User: The target is mitochondrial-like glutaredoxin-2, isoform X1, from Styela clava, possibly just one domain of it: MDTVLMDSGLGFSIKMDKIEQFVNKEIKDNPVVVFSKSWCGYSGMAKTAFKDIGVKPKVIELDKIDDGAKIQQYLAKITGGNTVPRVFVHGKFIGGGSETRSMAKSGKLLELINKGA

The starting design is this 64-residue minibinder: SDFEEMFYYEDLYLEQNDLSDDELENFIDNVRNEFRDIFREFGASPEERRAFRAYIEKLRRRKR

Here is the predicted structure of the unmutated complex.
Amino acid sequence: MDTVLMDSGLGFSIKMDKIEQFVNKEIKDNPVVVFSKSWCGYSGMAKTAFKDIGVKPKVIELDKIDDGAKIQQYLAKITGGNTVPRVFVHGKFIGGGSETRSMAKSGKLLELINKGA
Amino acid sequence: SDFEEMFYYEDLYLEQNDLSDDELENFIDNVRNEFRDIFREFGASPEERRAFRAYIEKLRRRKR
Repeated sequence: MDTVLMDSGLGFSIKMDKIEQFVNKEIKDNPVVVFSKSWCGYSGMAKTAFKDIGVKPKVIELDKIDDGAKIQQYLAKITGGNTVPRVFVHGKFIGGGSETRSMAKSGKLLELINKGA
Repeated sequence: SDFEEMFYYEDLYLEQNDLSDDELENFIDNVRNEFRDIFREFGASPEERRAFRAYIEKLRRRKR
């Protein structure tokens, strides 16, 4: 019945599944992750910001993978915005292209990365 | 501002990729959708909106 299906949210979460597991694992296992689109100007800005401070992020190009749209939808759910890039450092969402560039210029981005948590 | 730098990276993408007319139309649609989300999330001044519209018209002129 409807209540039983809703009460089995753990079971639904298991079926939910590969997209969320993929994103959560990448964010957890990599110090820096950039979810990006290859044609996107703000994604390019973020990539350049990391290059300028000598850091090589894990880059996931959503326009070049089959599940890209589903990944972007999940990222919107967990970060509050549908834009790319979505940049994560040590598992924490830090913003998009403009925020990443600003943090890189101030030295705060490298400081955050090196802190390691 | 950020818009000028963003247009620079999008122009760089176009220079590095020799898009067909169909691929260019898809790129233009992608850029329009991206800016809709940007304007919704961050807002935009009338000047920024005019700059975006001018950029889109510039991209459309690349199609034949």

How does it sit?

Expert: Its first two helices meet the target. On the first, Met6 lies against target Gly41 and Tyr42, Tyr9 covers target Gly41, Gly44, Met45 and Thr48, and Glu5 forms a salt bridge with target Arg101. Binder Tyr13, Phe27, Asn30 and Glu34 gather around target Trp39. On the second helix, Asp37 and Glu41 hydrogen-bond to target Asn82 and Thr83. All structures and binding outcomes here are computed, not measured.

User: Call the best design so far the template. For the first step, is predicted binding stronger or weaker with Met6→Ala?

Expert: Much stronger. Alanine keeps methionine's contacts with target Gly41 and Tyr42, and binder Phe35 now reaches that tyrosine too. A small side chain probably lets the helix settle closer. This becomes the template.

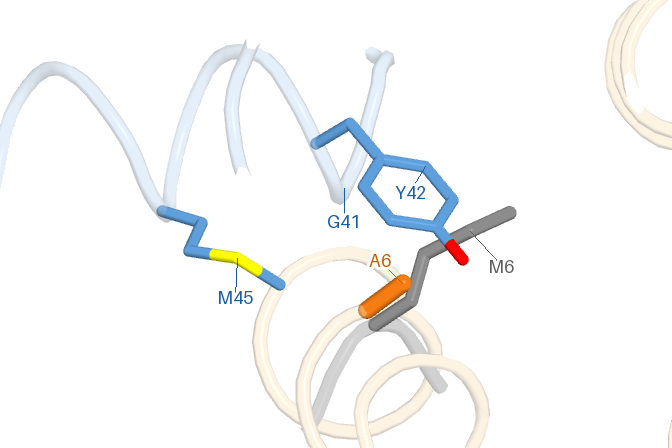
Met6→Ala near target Gly41, Tyr42 and Met45, with the old side chain gray, the new one orange and target residues blue. These views use one predicted model apiece and draw its polar contacts as dashes; the text follows the consensus of the predictions, so the two can differ.

User: Should Ile38→Tyr bind better or worse than the template?

Expert: Worse, by prediction. Either residue rests on target Tyr42, but binder Asp37 loses its hydrogen bond to target Asn82. The bulky ring may displace the second helix.

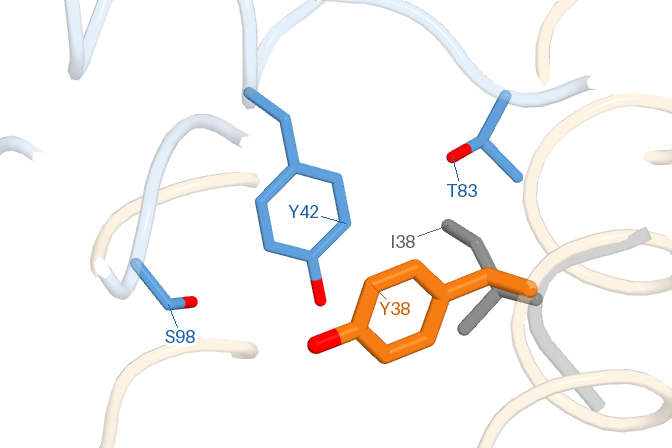
Ile38→Tyr beside target Tyr42, Thr83 and Ser98.

User: Categorise Ala6→Ser/Glu34→Tyr: is it predicted to enhance affinity, reduce it or be neutral?

Expert: It reduces predicted affinity sharply. Ala6 lay against target Gly41 and Tyr42, and Glu34 against target Trp39, but the variant cannot be placed reliably. Either replacement, or both, could be responsible.

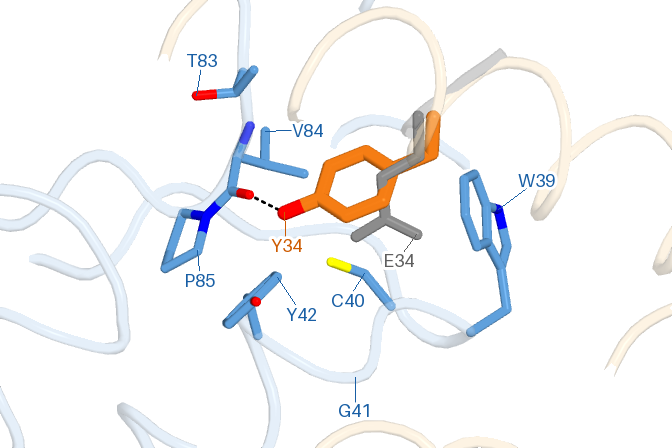
Glu34→Tyr with target Trp39, Tyr42 and Thr83 among the surrounding residues.

User: How does Val31→Ile compare with the template in modelled affinity?

Expert: It matches closely. Valine only grazes target Trp39, while the larger isoleucine packs against it. That brings no clear benefit, so valine stays.

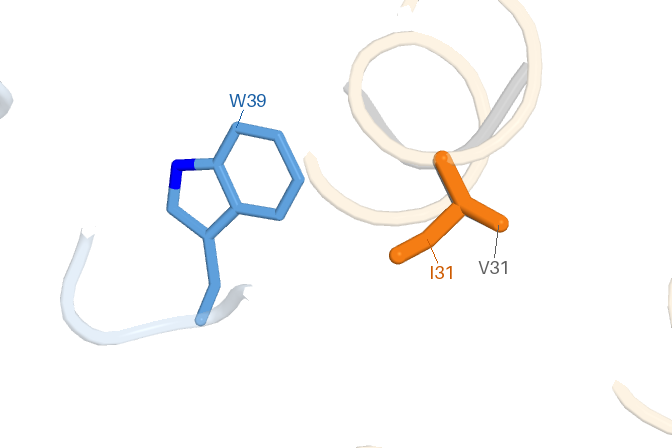
Val31→Ile next to target Trp39.

User: Does Phe52→Leu show enhanced predicted affinity?

Expert: No, diminished. Neither residue makes lasting contact with the target from this third-helix position, so the interface doesn't explain it. Phenylalanine may support the binder's own fold.

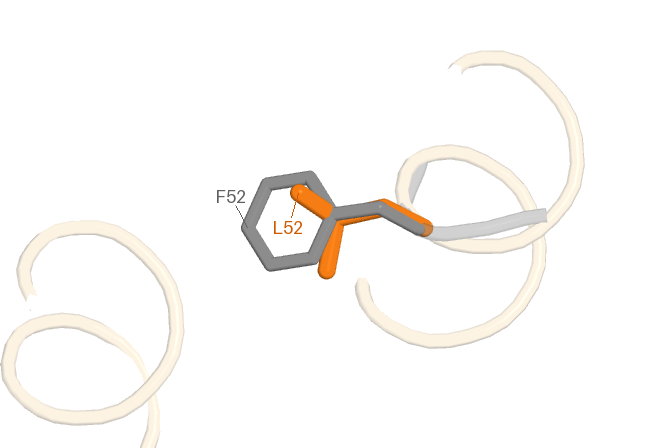
Phe52→Leu, with no target residue near enough to draw.

User: Stronger or weaker for Tyr9→Trp?

Expert: Much weaker in the prediction. Tryptophan covers the same target residues, Gly41, Gly44, Met45 and Thr48, but loses the hydrogen bond to Thr48. Glycines leave a flat patch on the target helix, and the wider ring may fit it poorly.

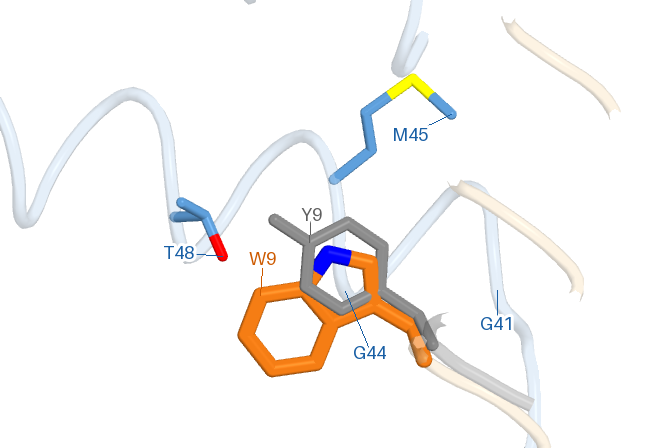
Tyr9→Trp over target Gly41, Gly44, Met45 and Thr48.

User: Would you expect Tyr9→Leu/Ile38→Met to bind better or worse?

Expert: Neither; predicted binding is about the same. Leu9 keeps target Gly41, Gly44 and Met45 but loses Thr48, and binder Glu5 loses its salt bridge. Met38 adds target Thr83 to its Tyr42 contact, while binder Asp2, Val31 and Glu34 gain packing on target Met45, Trp39 and Thr83, respectively. Gains may offset losses, so the Thr48 bond seems dispensable in this combination. The template stays.

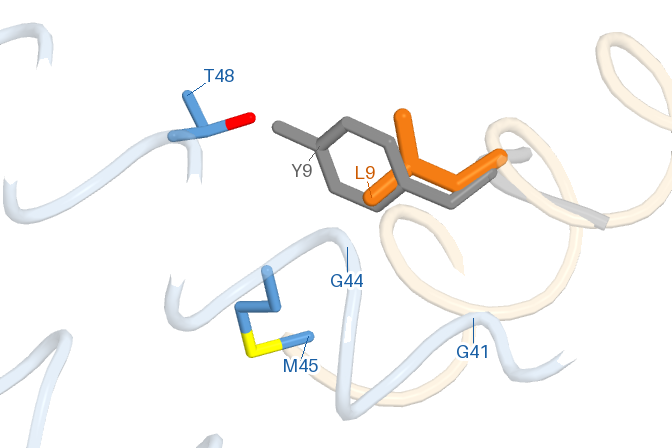
Tyr9→Leu facing target Gly41, Gly44, Met45 and Thr48.

User: Is Glu41→Ser affinity-enhancing, reducing or neutral?

Expert: Affinity-reducing, as modelled. In this template, glutamate brushes the target's Gly80 to Thr83 stretch and Arg86. Serine makes no lasting contact, and binder Asp37 loses its bond to target Asn82. Length and negative charge probably help near that arginine.

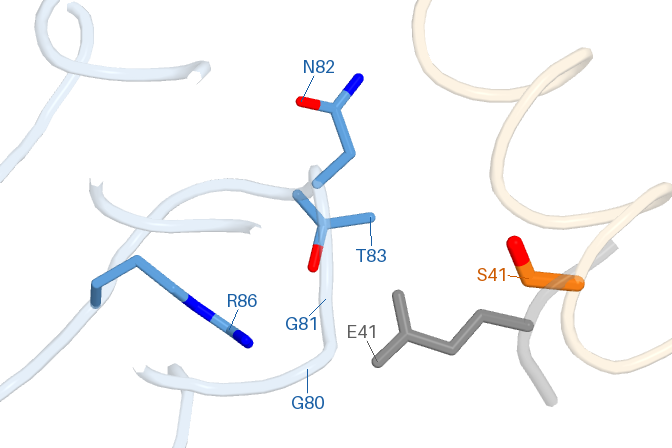
Glu41→Ser near target Gly80, Gly81, Asn82, Thr83 and Arg86.

User: Where does Ala6→Gly/Asp37→Met stand against the template?

Expert: Its predicted affinity falls far short. No dependable binding arrangement emerges. Glycine removes the methyl group facing target Gly41 and Tyr42 and tends to loosen helices, while methionine cannot reproduce aspartate's hydrogen bond to target Asn82. Their effects cannot be separated.

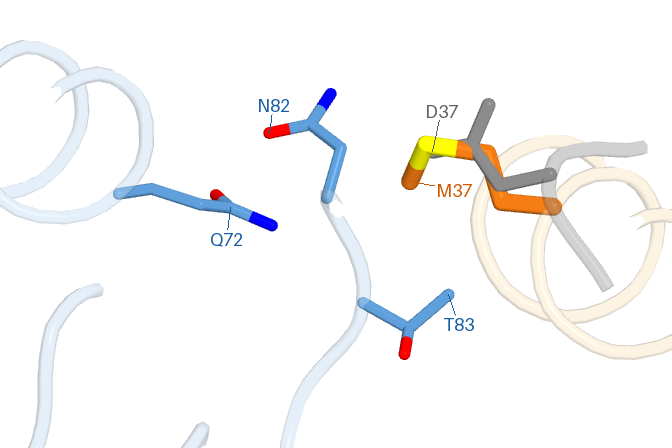
Asp37→Met near target Gln72, Asn82 and Thr83.

User: Is affinity enhanced by Glu10→Asp?

Expert: No, it is predicted to be greatly diminished. Both acids hydrogen-bond to the backbone of target Gly41, but aspartate no longer packs against that residue, and neither does binder Ala6. Keeping the bond with a side chain one carbon shorter may shift the helix.

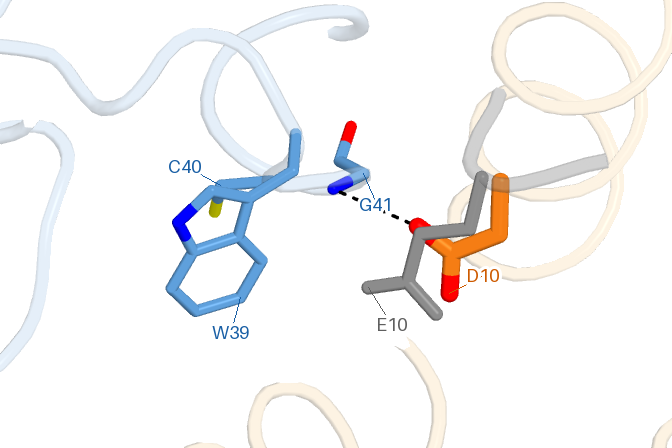
Glu10→Asp beside target Trp39, Cys40 and Gly41.

User: Pick the word for Phe35→Trp: stronger or weaker?

Expert: Weaker, computationally. Both rings lie against target Tyr42, so the contacts offer no explanation. Tryptophan may simply be too large for the space.

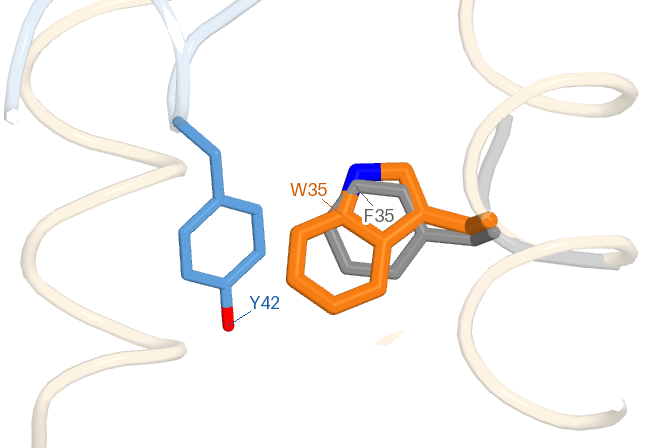
Phe35→Trp against target Tyr42.

User: If I were choosing between Asn30→Gln and the template, which should bind better?

Expert: The template; predicted binding drops with glutamine. It retains the packing on target Trp39 and adds a hydrogen bond there, and binder Val31 also packs on that ring. These gains leave the drop unexplained, and show that extra contacts need not help.

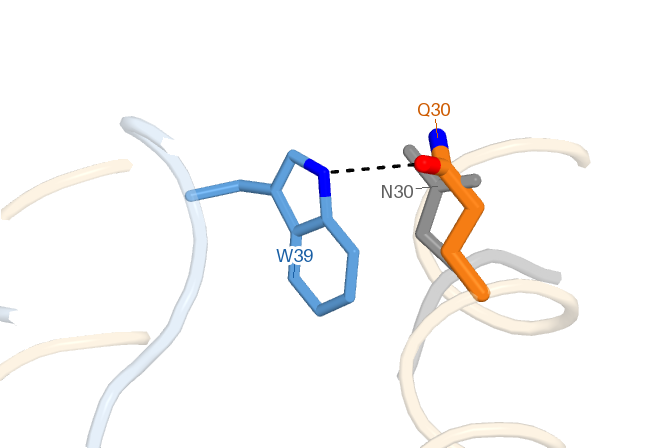
Asn30→Gln next to target Trp39.

User: How would you categorise the predicted effect of Tyr13→Val?

Expert: Strongly affinity-reducing. Tyrosine spans target Ser38 and Trp39, whereas valine reaches only Trp39. Binder Asp2 also loses a salt bridge to target Arg101, Ala6 its contact with target Gly41, and Tyr9 its bond to target Thr48. The ring probably helps seat the whole first helix.

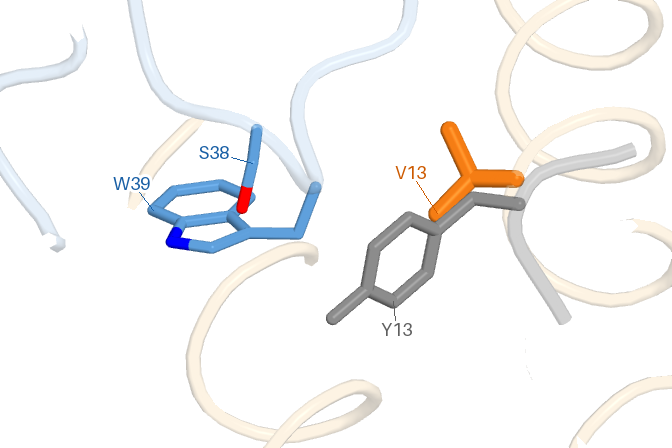
Tyr13→Val by target Ser38 and Trp39.

User: And how does Val31→Ala compare?

Expert: It falls well below the template in computed affinity. Both residues only skim target Trp39, so the contacts say little. Since isoleucine is tolerated, this position may need hydrophobic bulk to support the residues around that ring.

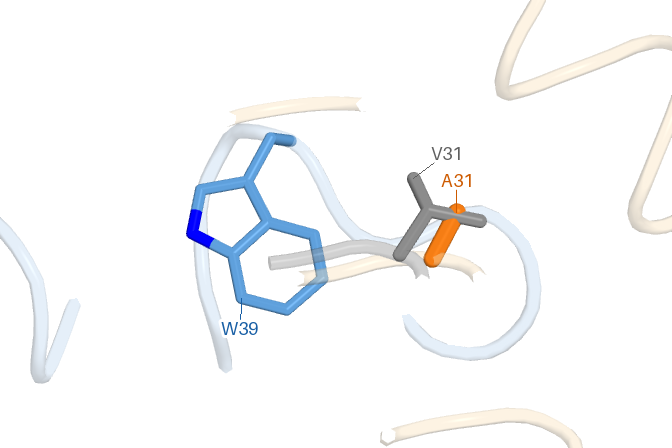
Val31→Ala near target Trp39.

User: Does Glu34→Asn improve on the template's predicted affinity?

Expert: No, it is much diminished. Asparagine still touches target Trp39 and adds a hydrogen bond to the backbone of target Val84. Binder Val31 and Ile38 gain packing on target Trp39 and Thr83, respectively, but Asp37 loses its bond to target Asn82. The shorter side chain may pull the helix into a less favorable position.

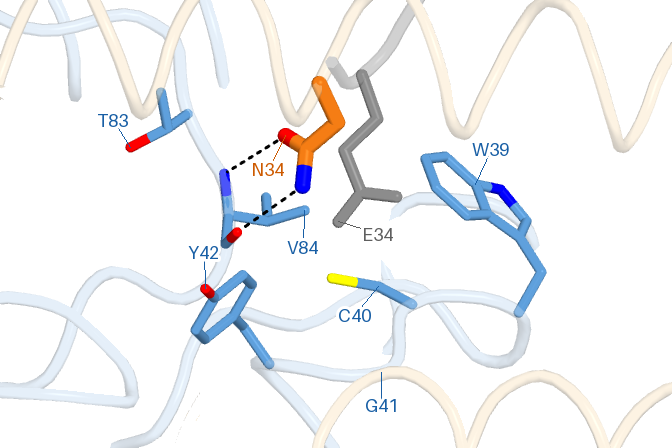
Glu34→Asn among target Trp39, Cys40, Gly41, Tyr42, Thr83 and Val84.

User: Is modelled binding stronger or weaker with Ile38→Val/Phe42→Tyr?

Expert: Stronger. Valine preserves the contact with target Tyr42. The binder's Phe42 only grazed target Thr83, but as tyrosine it packs against target Glu99 and hydrogen-bonds to it. A hydroxyl suits that acid, though neither replacement can be credited alone. Both enter the template.

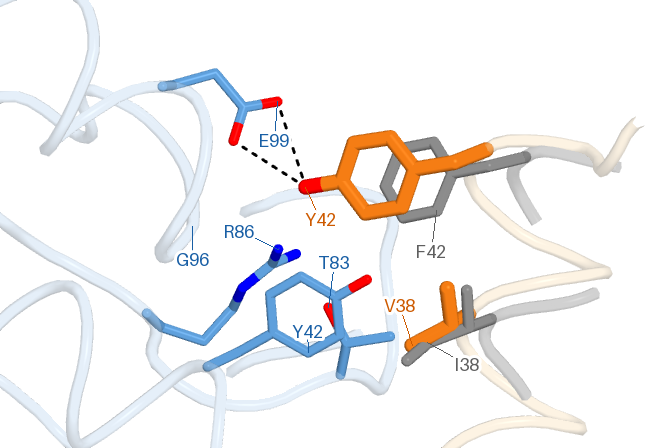
Ile38→Val/Phe42→Tyr with target Tyr42, Thr83, Arg86, Gly96 and Glu99.

User: Does Val38→Ile/Glu41→Pro bind better or worse than that template?

Expert: Far worse, according to the prediction. Position 38 still meets target Tyr42, but proline gives up the packing and hydrogen bond that Glu41 now has with target Thr83, plus its salt bridge to target Arg86. Binder Phe35, Asp37 and Tyr42 also lose interactions with target Tyr42, Asn82 and Glu99, respectively. Proline may distort the helix, though its effect isn't isolated.

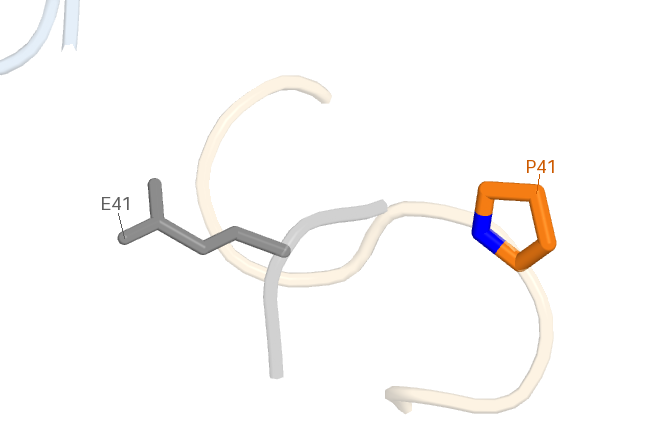
Glu41→Pro, with the old binder overlaid on the new pose and no target residue near enough to draw.

User: Which category fits Phe3→Ile: enhancing, reducing or neutral?

Expert: Affinity-enhancing, by prediction. Both side chains make only glancing contact with target Tyr42, so the cause is unclear; packing within the binder might improve. Ile3 joins the template.

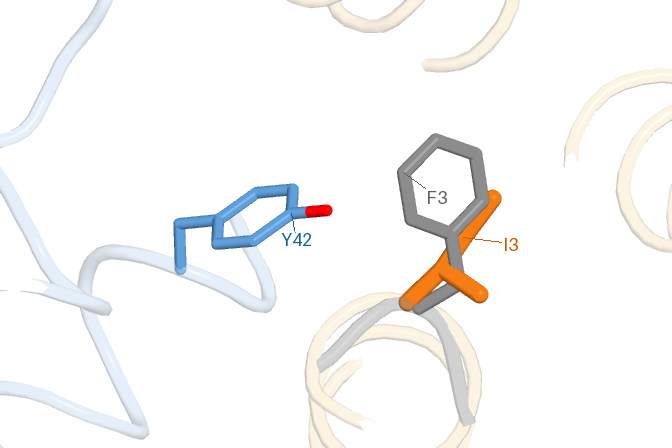
Phe3→Ile near target Tyr42.

User: How does Glu57→Arg measure up in predicted affinity?

Expert: It is close to the template. Neither residue has a persistent target contact from the third helix, which may be why reversing the charge matters little. Glu57 stays.

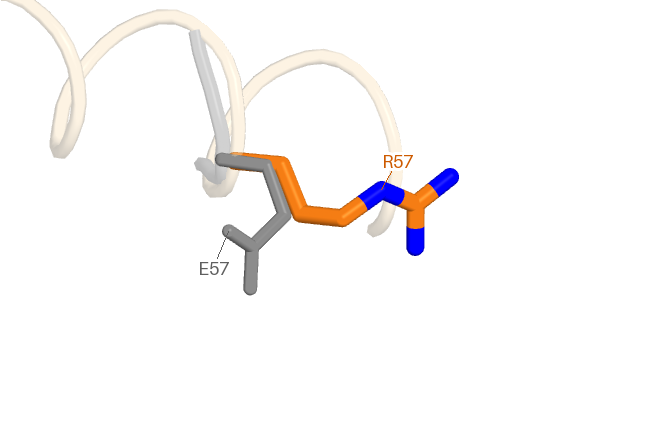
Glu57→Arg, with no target residue close enough to show.

User: Which design is best overall, and what does this target want?

Expert: The best carries Phe3→Ile/Met6→Ala/Ile38→Val/Phe42→Tyr: SDIEEAFYYEDLYLEQNDLSDDELENFIDNVRNEFRDVFREYGASPEERRAFRAYIEKLRRRKR

It is predicted to bind far better than the start, with a confidently modelled interface.

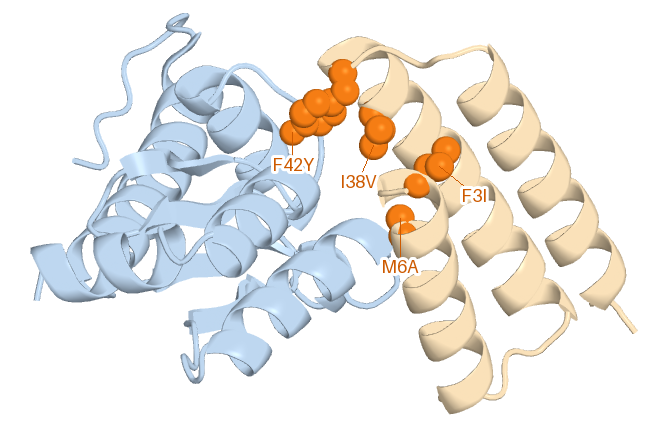
The final complex, with the target pale blue, the binder pale orange and side chains that differ from the start as orange spheres.

On the binder's first helix, the predictions favor small Ala6 and long, acidic Glu10 against target Gly41, Tyr9 across the target helix, and Tyr13 on target Ser38 and Trp39. Binder Asp2 and Glu5 pair with target Arg101, though neither is tested by replacement.

On the second helix, they favor keeping Asn30 and Glu34 around target Trp39, alongside Phe27, with valine or isoleucine at 31. Target Tyr42 suits binder Phe35 and an aliphatic residue at 38. The polar edge is served by binder Asp37 at target Asn82, Glu41 at target Thr83 and Arg86, and Tyr42, introduced together with Val38, at target Glu99. Ile3 and Phe52 are preferred despite little or no target contact.

The predictions argue against larger aromatics at binder positions 9, 35 and 38, against shortening 10, 13, 31, 34 or 41, and against lengthening Asn30. Glycine and proline within these helices are suspect, although both appear only in paired replacements. A new hydrogen bond is not enough by itself, so judge each side chain by its fit and by whether neighboring contacts survive.